# Designing a helical minibinder for BspR: one site, many replacements

The target is the Bsa-specific regulator BspR from Caballeronia glebae, or possibly one domain of it. The chemical problem is a mixed surface. Most of the site is helical and greasy, with V61, I67, V68, V96 and L100 beside the aromatics Y11, Y57 and Y65. Charges are threaded through it: acidic E85, E89 and D97, basic R40, R71 and R104. A binder has to bury the greasy part without stranding charges.

Target sequence: MGYASSITRIYIKAGTLKARLSFGETISPVVETIRTILARGVATGEFRRDVDALDFYVTLVGMGYYIVSGRFTLQEFLRRNYMDERALESISAMHVDMLLAYLRPPTGPTVAS

The starting binder is an 80-residue helical protein that meets the site mainly through its first two helices.

Starting binder sequence: MILKVFYRQVKRLFKKIKEFSPANQIDLLKIMIIIIKAAIADDDDEDDKKKLKKFLKALQEAAKKGDKKSIKKVEKILKN

The two are predicted to dock like this:
């Protein structure tokens, strides 16, 4: 019973995020803003090509929402409290650094096709 | 709770802003605005929202003007 409740709670929180964004009918303008940002960085040579704007947005906010939505599971089963300031700072820095590292053009040659 | 996570993402992004050209610095500020707006939308605490709205206003001014003064204002807020 509690096991099923925990799983349901996780799915409800994820669905709640999606439902709020859909009900706000604002996701399209946010994704378009990100698409413009990505395109401008490609034009300046500062960002890699072919990053999907929706995937980028979902990754950007999803990294943060999982830390909050999963915090009880992480502490109960994996013994890490991500509401601790040092742990939160560390994982947030890694998330941002990963996103920026991905955005940078690859150092090796990219096939020009 | 989500406020703490998204605020730290923005703080880290801002730390990296000087690695980019002035035009892309404005775009990074716009990404920060997106993150902070998401945090405000998900938070029901009026005291948290008030602080975030002040920070959001500073970010929006920096993204609009792009000058050193407006970006420095954001930097001061992030240093506490």
């Amino acid at each position: 019973m509690g096991y099923a409740s925990s799983i349901t709670r996780i799915y409800i929180k994820a669905g709640t995020l999606k439902a709020r964004l859909s009900f706000g009918e604002t996701i399209s303008p946010v994704v378009e803003t990100i698409r413009t940002i990505l395109a401008r960085g490609v034009a300046t040579g500062e960002f890699r090509r072919d990053v999907d704007a929706l995937d980028f947005y979902v990754t950007l906010v999803g990294m943060g929402y999982y830390i909050v939505s999963g915090r009880f599971t992480l502490q109960e089963f994996l013994r890490r409290n991500y509401m601790d300031e040092r742990a939160l700072e560390s994982i947030s820095a890694m998330h941002v650094d990963m996103l920026l590292a991905y955005l940078r053009p690859p150092t090796g040659p990219t096939v020009a096709s | 709770m989500i406020l703490k996570v998204f605020y730290r993402q923005v703080k880290r992004l801002f730390k990296k802003i000087k690695e980019f050209s002035p035009a892309n610095q404005i775009d990074l500020l716009k990404i920060m605005i997106i993150i902070i707006k998401a945090a405000i939308a998900d938070d029901d605490d009026e005291d948290d929202k008030k602080k975030l709205k002040k920070f959001l206003k500073a970010l929006q001014e920096a993204a609009k003007k792009g000058d050193k003064k407006s970006i420095k204002k954001v930097e001061k807020i992030l240093k506490n």

Every structure here is a computed model, and every shift in binding is a prediction, not a measurement. In each round, replacements are made on the parent, the best design so far.

## F6→W/R12→N/K16→W

All three positions are on helix 1. F6 packs against the target's V61, G64 and Y65. R12 lies on A93 and V96 and forms a salt bridge with D97, which K16 also pairs with while covering L100.

For this binder, F6→W/R12→N/K16→W is predicted to hinder binding, by a large margin. The model no longer places the binder reliably, so there are no new contacts to read. One likely factor is charge: both partners of the target's D97 are gone. The parent stays as it was.

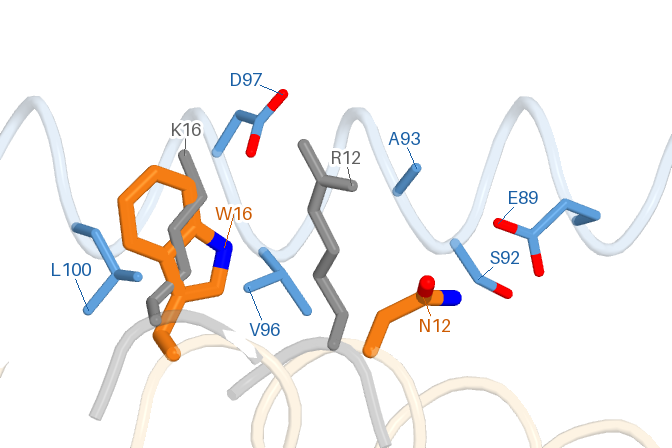
Close-up of R12→N and K16→W, with the old side chains in gray, the new ones in orange and target residues including E89, V96, D97 and L100 in blue. Only one of the repeated predictions is pictured each time, with dashes for its possible hydrogen bonds; only those that persist from model to model count as bonds in the text.

## V5→P/F6→Y/L28→R

V5, on helix 1, packs on the target's G64, I67 and L88, next to F6 on its V61–Y65 patch. L28, on helix 2, only grazes L100.

The interface with the target after V5→P/F6→Y/L28→R is plausibly much less stable, and again no trustworthy pose comes back. Proline inside a helix usually disturbs it, which may be part of the trouble, though the three changes can't be separated. The parent is kept.

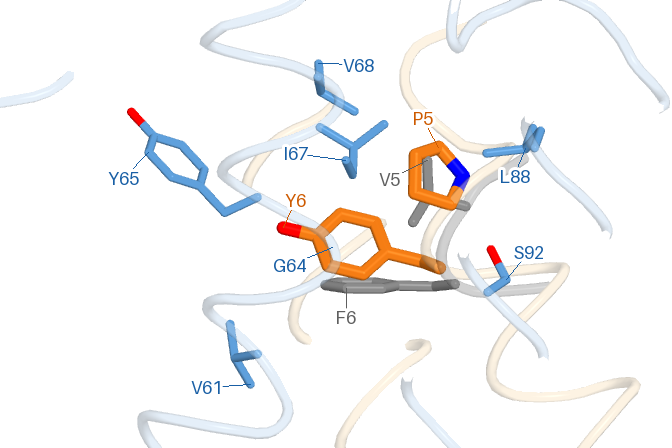
Close-up of V5→P and F6→Y, with target residues including V61, G64, Y65, I67 and L88.

## V5→W/D27→Y/I34→W/I35→F

V5 is tried again, now with three helix 2 positions. D27 forms a salt bridge with the target's R40 and touches I37. I34 sits among V30, T33, I34 and Y57, and I35 rests on L60.

Versus the parent, the V5→W/D27→Y/I34→W/I35→F variant is probably a far weaker binder, with no dependable pose. Three of the newcomers are bulkier hydrophobics, and the likeliest reading is that they don't fit where valine and isoleucine did. The parent is unchanged.

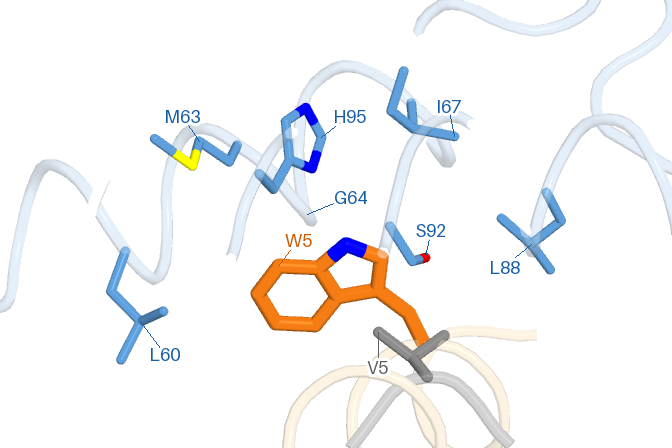
Close-up of V5→W, with target residues including L60, G64, I67 and L88.

## M1→P

A single replacement at the binder's first residue, in the loop before helix 1. M1 packs on the target's V68, R71 and M83.

Binding after M1→P is predicted to be far stronger. P1 keeps V68 and R71 but gives up M83. Its neighbors take over there: K4's side chain now hydrogen-bonds to the backbone of M83 and packs on L88, and V5 reaches M83. A few contacts made by I2, Q9 and D27 disappear. Proline's stiffness may help by leaving a less floppy end to pin down. M1→P is carried forward.

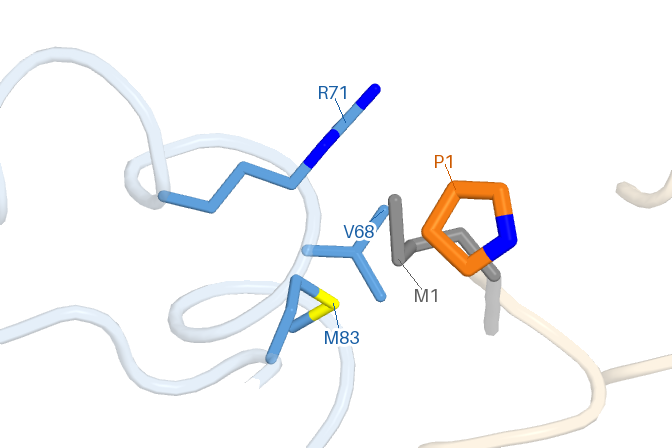
Close-up of M1→P, with the target's V68, R71 and M83.

## F6→Q/K16→N/F20→H/I34→V

In the new parent, F6 covers the target's G64 and Y65, K16 still pairs with D97, and F20, in the loop between the helices, packs on F47 and L100. I34 touches V30, I34 and Y57.

F6→Q/K16→N/F20→H/I34→V appears to impair binding to the target badly, as far as the model can tell, and the pose is lost. Two aromatic residues give way to more polar ones against greasy neighbors, a plausible cause. None of the four is kept.

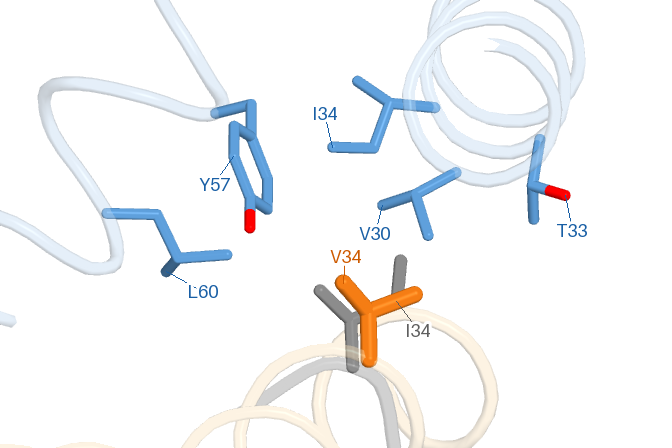
Close-up of I34→V, the variant laid onto the earlier design's pose, with the target's V30, T33, I34, Y57 and L60.

## R8→E/R12→Q/K16→H/N24→T

Three positively charged residues on helix 1 are replaced at once. R8 pairs with the target's E85 and packs on L88 and E89, while R12 and K16 both pair with D97. N24, on helix 2, hydrogen-bonds to T44 and E46.

For this binder, R8→E/R12→Q/K16→H/N24→T is predicted to help binding. That is surprising on charge alone, since E8 now sits near E89, a like charge. But E8 and Q12 both keep their packing and add S92, H16 hydrogen-bonds to D97, T24 holds E46 and adds F47, and K15 picks up a salt bridge with E89. Perhaps the packing counts for more than the lost charge pairs. All four join the parent.

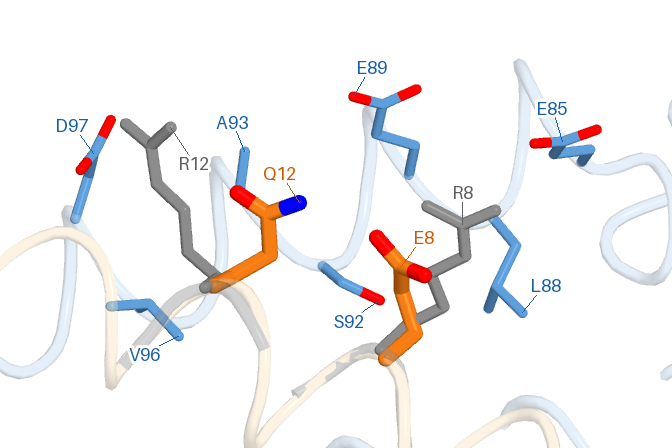
Close-up of R8→E and R12→Q, with target residues including E85, E89, S92, V96 and D97.

## V5→A/T24→Y/D27→N/I31→A

V5 now packs on five target residues: G64, I67, V68, M83 and L88. T24 holds E46 and F47, D27 keeps its salt bridge with R40, and I31 covers I37 and L60.

The interface with the target after V5→A/T24→Y/D27→N/I31→A is plausibly much less stable. Y24 gains a lot, including a hydrogen bond to the backbone of I37. Against that, A5 keeps only G64 and I67, A31 loses L60, and N27 has a hydrogen bond to R40 in place of the salt bridge. The likely reason is lost greasy surface at the two alanines. The parent stays.

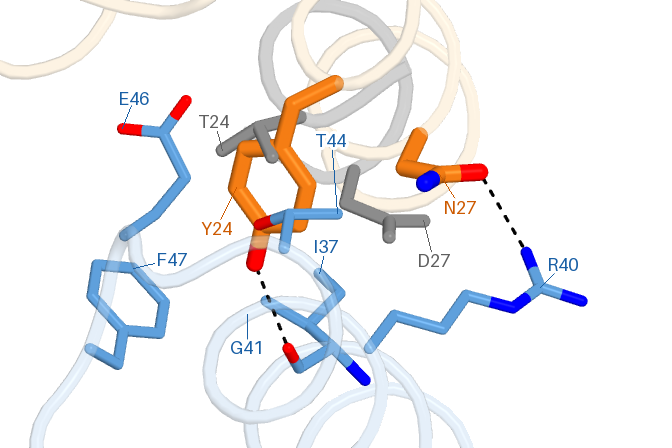
Close-up of T24→Y and D27→N, with target residues including I37, R40, E46 and F47.

## Q9→L/K30→L/A38→D

Q9's side chain hydrogen-bonds to the backbone of the target's L60. K30 sits near R40, a like charge, and A38 barely meets Y65.

Versus the parent, the Q9→L/K30→L/A38→D variant is probably an equally good binder. L9 has only light contacts, L30 packs on I37, and D38 hydrogen-bonds to Y57. Gains and losses may simply cancel. The parent is kept.

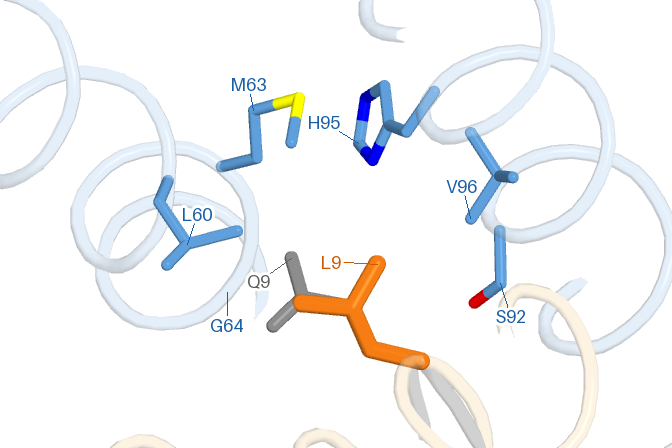
Close-up of Q9→L, with target residues including L60, S92, H95 and V96.

## K30→L

Here one of those replacements is made alone, removing the positive charge beside the target's R40.

Binding after K30→L is predicted to be the same. L30 packs on I37, so a like-charge clash is traded for a greasy contact, yet no benefit shows. K30 may have been exposed enough for the repulsion to cost little. The parent doesn't change.

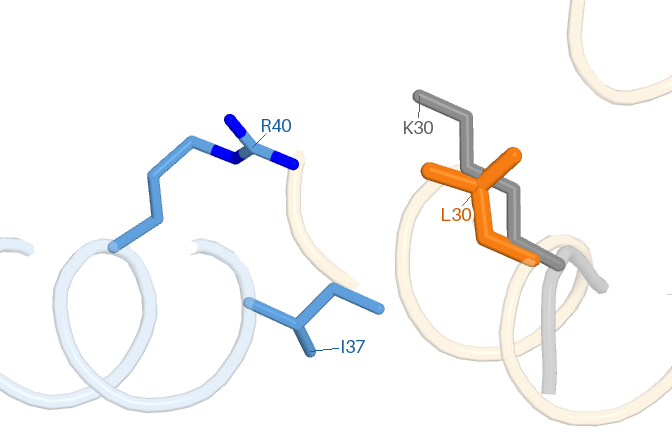
Close-up of K30→L, with the target's I37 and R40.

## Q9→L

This one, also alone, removes the hydrogen bond to the backbone of the target's L60.

Q9→L appears to have no effect on predicted binding to the target. L9 only brushes L60, S92, H95 and V96. The lost hydrogen bond was probably worth little, or the greasier side chain makes up for it. The parent keeps Q9.

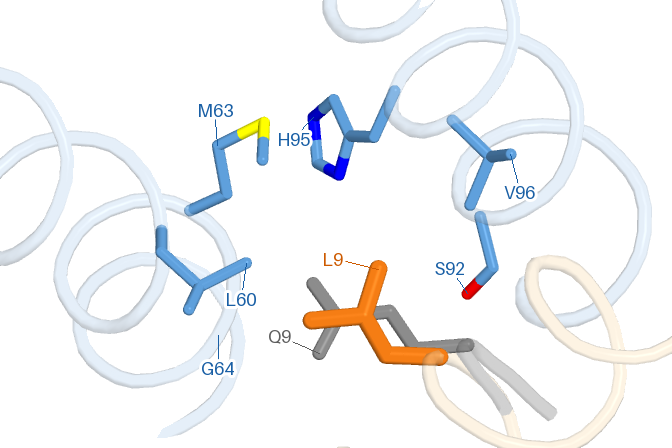
Close-up of Q9→L on its own, with target residues including L60, S92, H95 and V96.

## P1→M/E8→R/Q12→R/T24→N

This set restores four of the starting residues. P1 packs on the target's V68 and R71, E8 on L88, E89 and S92, Q12 on S92, A93 and V96, and T24 holds E46 and F47.

For this binder, P1→M/E8→R/Q12→R/T24→N is predicted to hinder binding severely. Salt bridges return, from R8 to E85 and E89 and from R12 to D97, but both arginines lose S92 and V5 loses M83. The round agrees with the earlier gains from the opposite changes, without saying which residue matters most. The parent stands.

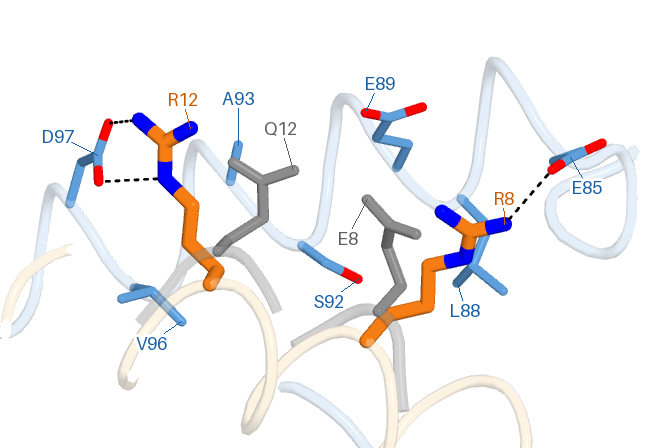
Close-up of Q12→R and E8→R, with target residues including E85, E89, S92, V96 and D97.

## E8→D/F20→L/D27→N

E8 gets a shorter acid. F20 packs on the target's E46 and F47, and D27 has its salt bridge with R40.

The interface with the target after E8→D/F20→L/D27→N is plausibly far less stable. D8 hydrogen-bonds to S92 but packs only on L88, L20 has no lasting contact, and N27 touches I37 and F47 without the salt bridge. Losing the aromatic ring and a charge pair together is a reasonable explanation. Nothing is kept.

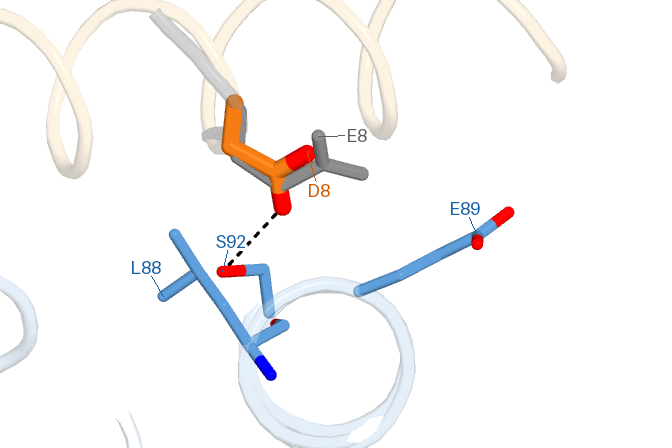
Close-up of E8→D, with the target's L88, E89 and S92.

## V5→A/Q12→E/L13→E/D27→P

Three helix 1 positions change along with D27. L13 packs on the target's V96 and L100, beside Q12 on S92, A93 and V96.

Versus the parent, the V5→A/Q12→E/L13→E/D27→P variant is probably a much weaker binder, and the model can't settle on a pose. A charge at position 13, facing two greasy residues, is a likely contributor. The parent is unchanged.

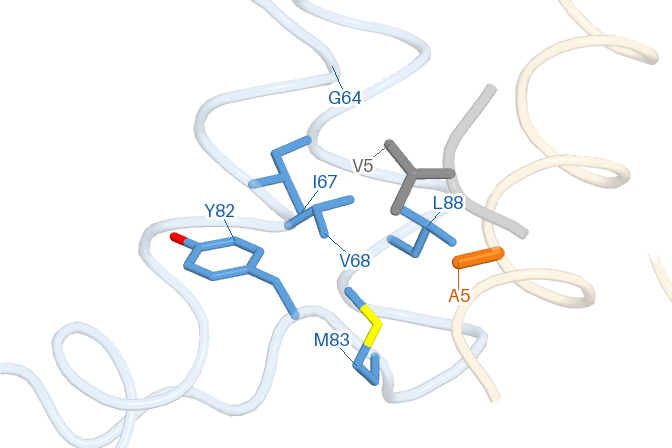
Close-up of V5→A, the variant laid onto the earlier design's pose, with target residues including G64, I67, V68, M83 and L88.

## E8→K/Q12→E/D27→N

E8 lies near the target's E89, so a lysine looks sensible on charge. Q12 becomes acidic, and D27 loses its charge.

Binding after E8→K/Q12→E/D27→N is predicted to be weaker. K8 does form a salt bridge with E85, but E12 keeps its packing only to sit near E89, and N27 no longer pairs with R40. The last two changes plausibly outweigh the first. The parent stays.

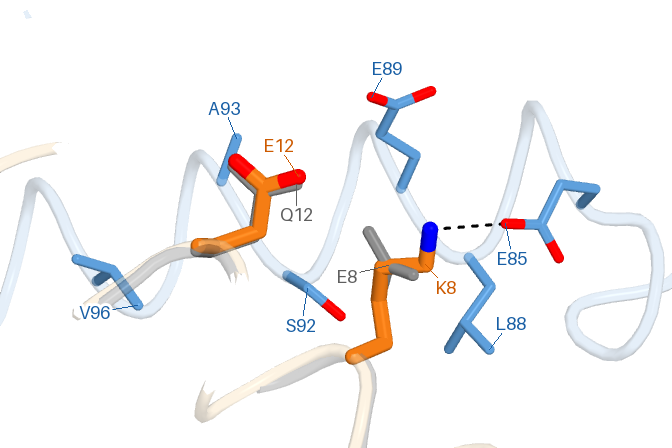
Close-up of Q12→E and E8→K, with target residues including E85, E89, S92 and V96.

## F6→A/K30→R/I34→R

F6 covers the target's V61, G64 and Y65, and I34 sits among V30, T33, I34 and Y57. K30→R keeps the charge near R40.

F6→A/K30→R/I34→R appears to impair binding to the target, again as a prediction. A6 has no steady contact, and R34 swaps all its packing for one hydrogen bond to T33. Lost greasy contact at both places is the simplest reading. None is carried forward.

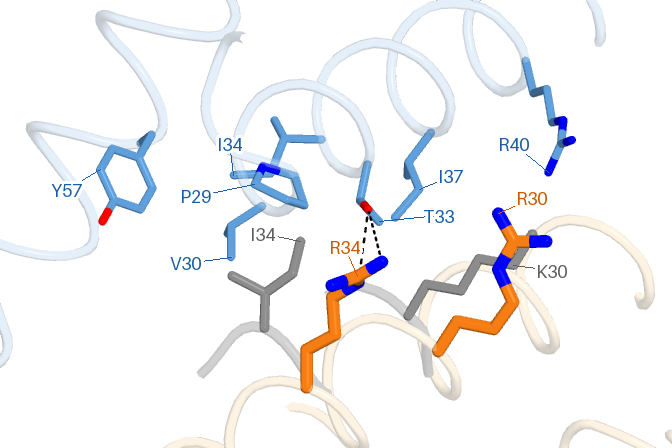
Close-up of I34→R and K30→R, with target residues including V30, T33, I37, R40 and Y57.

## F6→V/L13→Q/T24→A/K30→M

F6 now gets a smaller hydrophobic, L13 a polar residue, and T24 loses the hydroxyl near the target's E46. K30 becomes uncharged.

For this binder, F6→V/L13→Q/T24→A/K30→M is predicted to hinder binding strongly. V6 finds no steady partner, Q13 drops L100, and A24 and M30 make only faint contacts. Valine is probably too small to replace the phenylalanine. The parent remains.

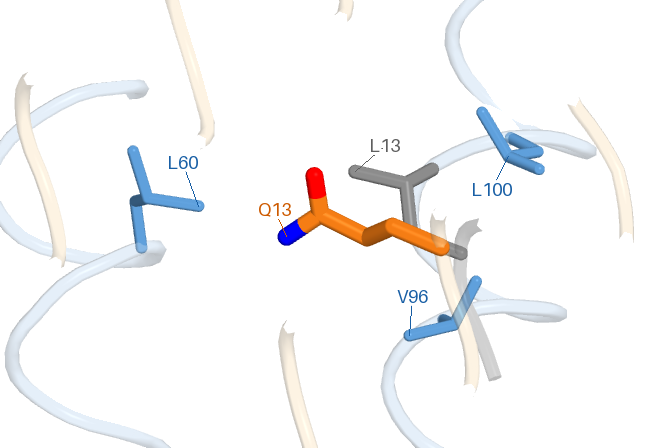
Close-up of L13→Q, with the target's L60, V96 and L100.

## K30→L/K37→E/D42→N

K30→L returns with two new helix 2 partners. K37 has no steady target contact, and D42 hydrogen-bonds to the target's Y65 and packs on it.

The interface with the target after K30→L/K37→E/D42→N is plausibly more stable. L30 packs on I37, E37 hydrogen-bonds to Y11, and N42 keeps only its packing on Y65. Since K30→L alone was neutral, the gain probably needs one or both of the others, and E37's new bond is a candidate. All three are carried forward.

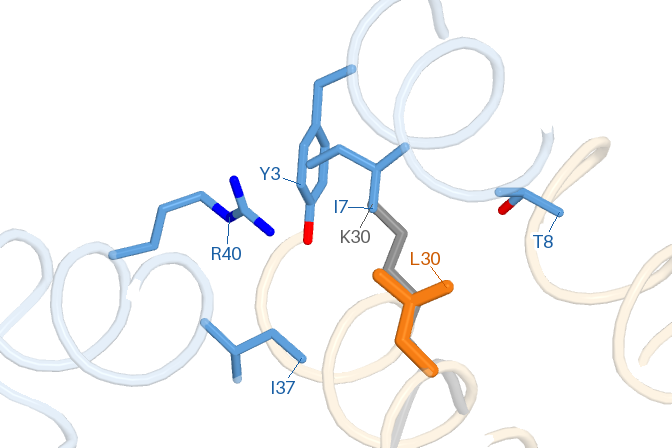
Close-up of K30→L, the old binder laid onto the new pose, with target residues including Y3, T8, I37 and R40.

## K4→R

K4's side chain hydrogen-bonds to the backbone of the target's M83 and packs on L88.

Versus the parent, the K4→R variant is probably an equally good binder. R4 keeps that hydrogen bond and adds packing on M83. The two side chains carry the same charge and seem interchangeable here. The parent keeps K4.

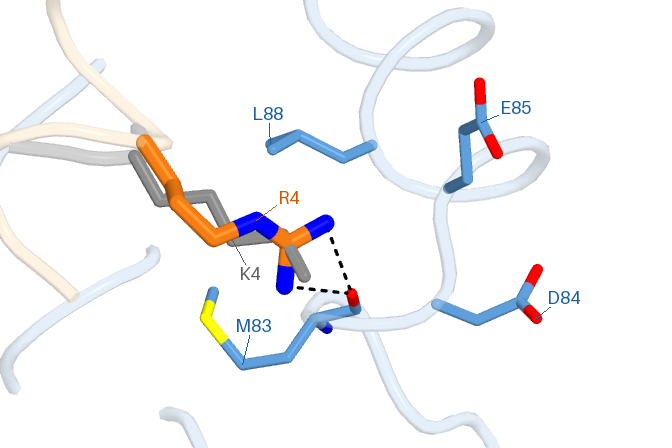
Close-up of K4→R, with the target's M83, D84, E85 and L88.

## The best design

The overall best is the starting binder with M1→P, R8→E, R12→Q, K16→H, N24→T, K30→L, K37→E and D42→N. It is predicted to bind far more strongly than the start.

Final binder sequence: PILKVFYEQVKQLFKHIKEFSPATQIDLLLIMIIIIEAAIANDDDEDDKKKLKKFLKALQEAAKKGDKKSIKKVEKILKN

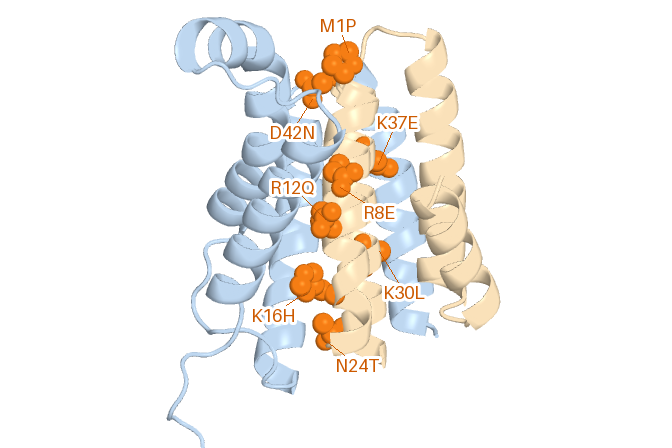
The whole final complex, with the target in pale blue, the binder in pale orange and the side chains that differ from the start as orange spheres.

## What this target wants from a binder

The predictions favor a greasy core on helix 1: V5 against G64, I67, V68, M83 and L88, F6 against V61, G64 and Y65, and L13 against V96 and L100. On helix 2, I34 does the same job near Y11, V30 and Y57. Every replacement tried at these four positions, whether larger, smaller or polar, belongs to a losing set. None was tested alone, so the pattern is suggestive only.

At the edges, the predictions favor an aromatic at 20, a small hydroxyl residue at 24 near E46 and F47, and an acid at 27 to pair with R40. These too rest on grouped changes. Proline at position 1 has the clearest support, because it was tested alone.

Positions 8 and 12 are a warning against designing by charge alone. The set that brought in E8 and Q12 gained, and the sets that put basic residues back at 8 lost, salt bridges included. Positions 4, 9 and 30 are forgiving: K or R, Q or L, and K or L, respectively, come out even.

What to avoid is trimming or polarizing the greasy core, giving up the charge that faces R40, and trusting a new salt bridge or hydrogen bond to pay for lost packing.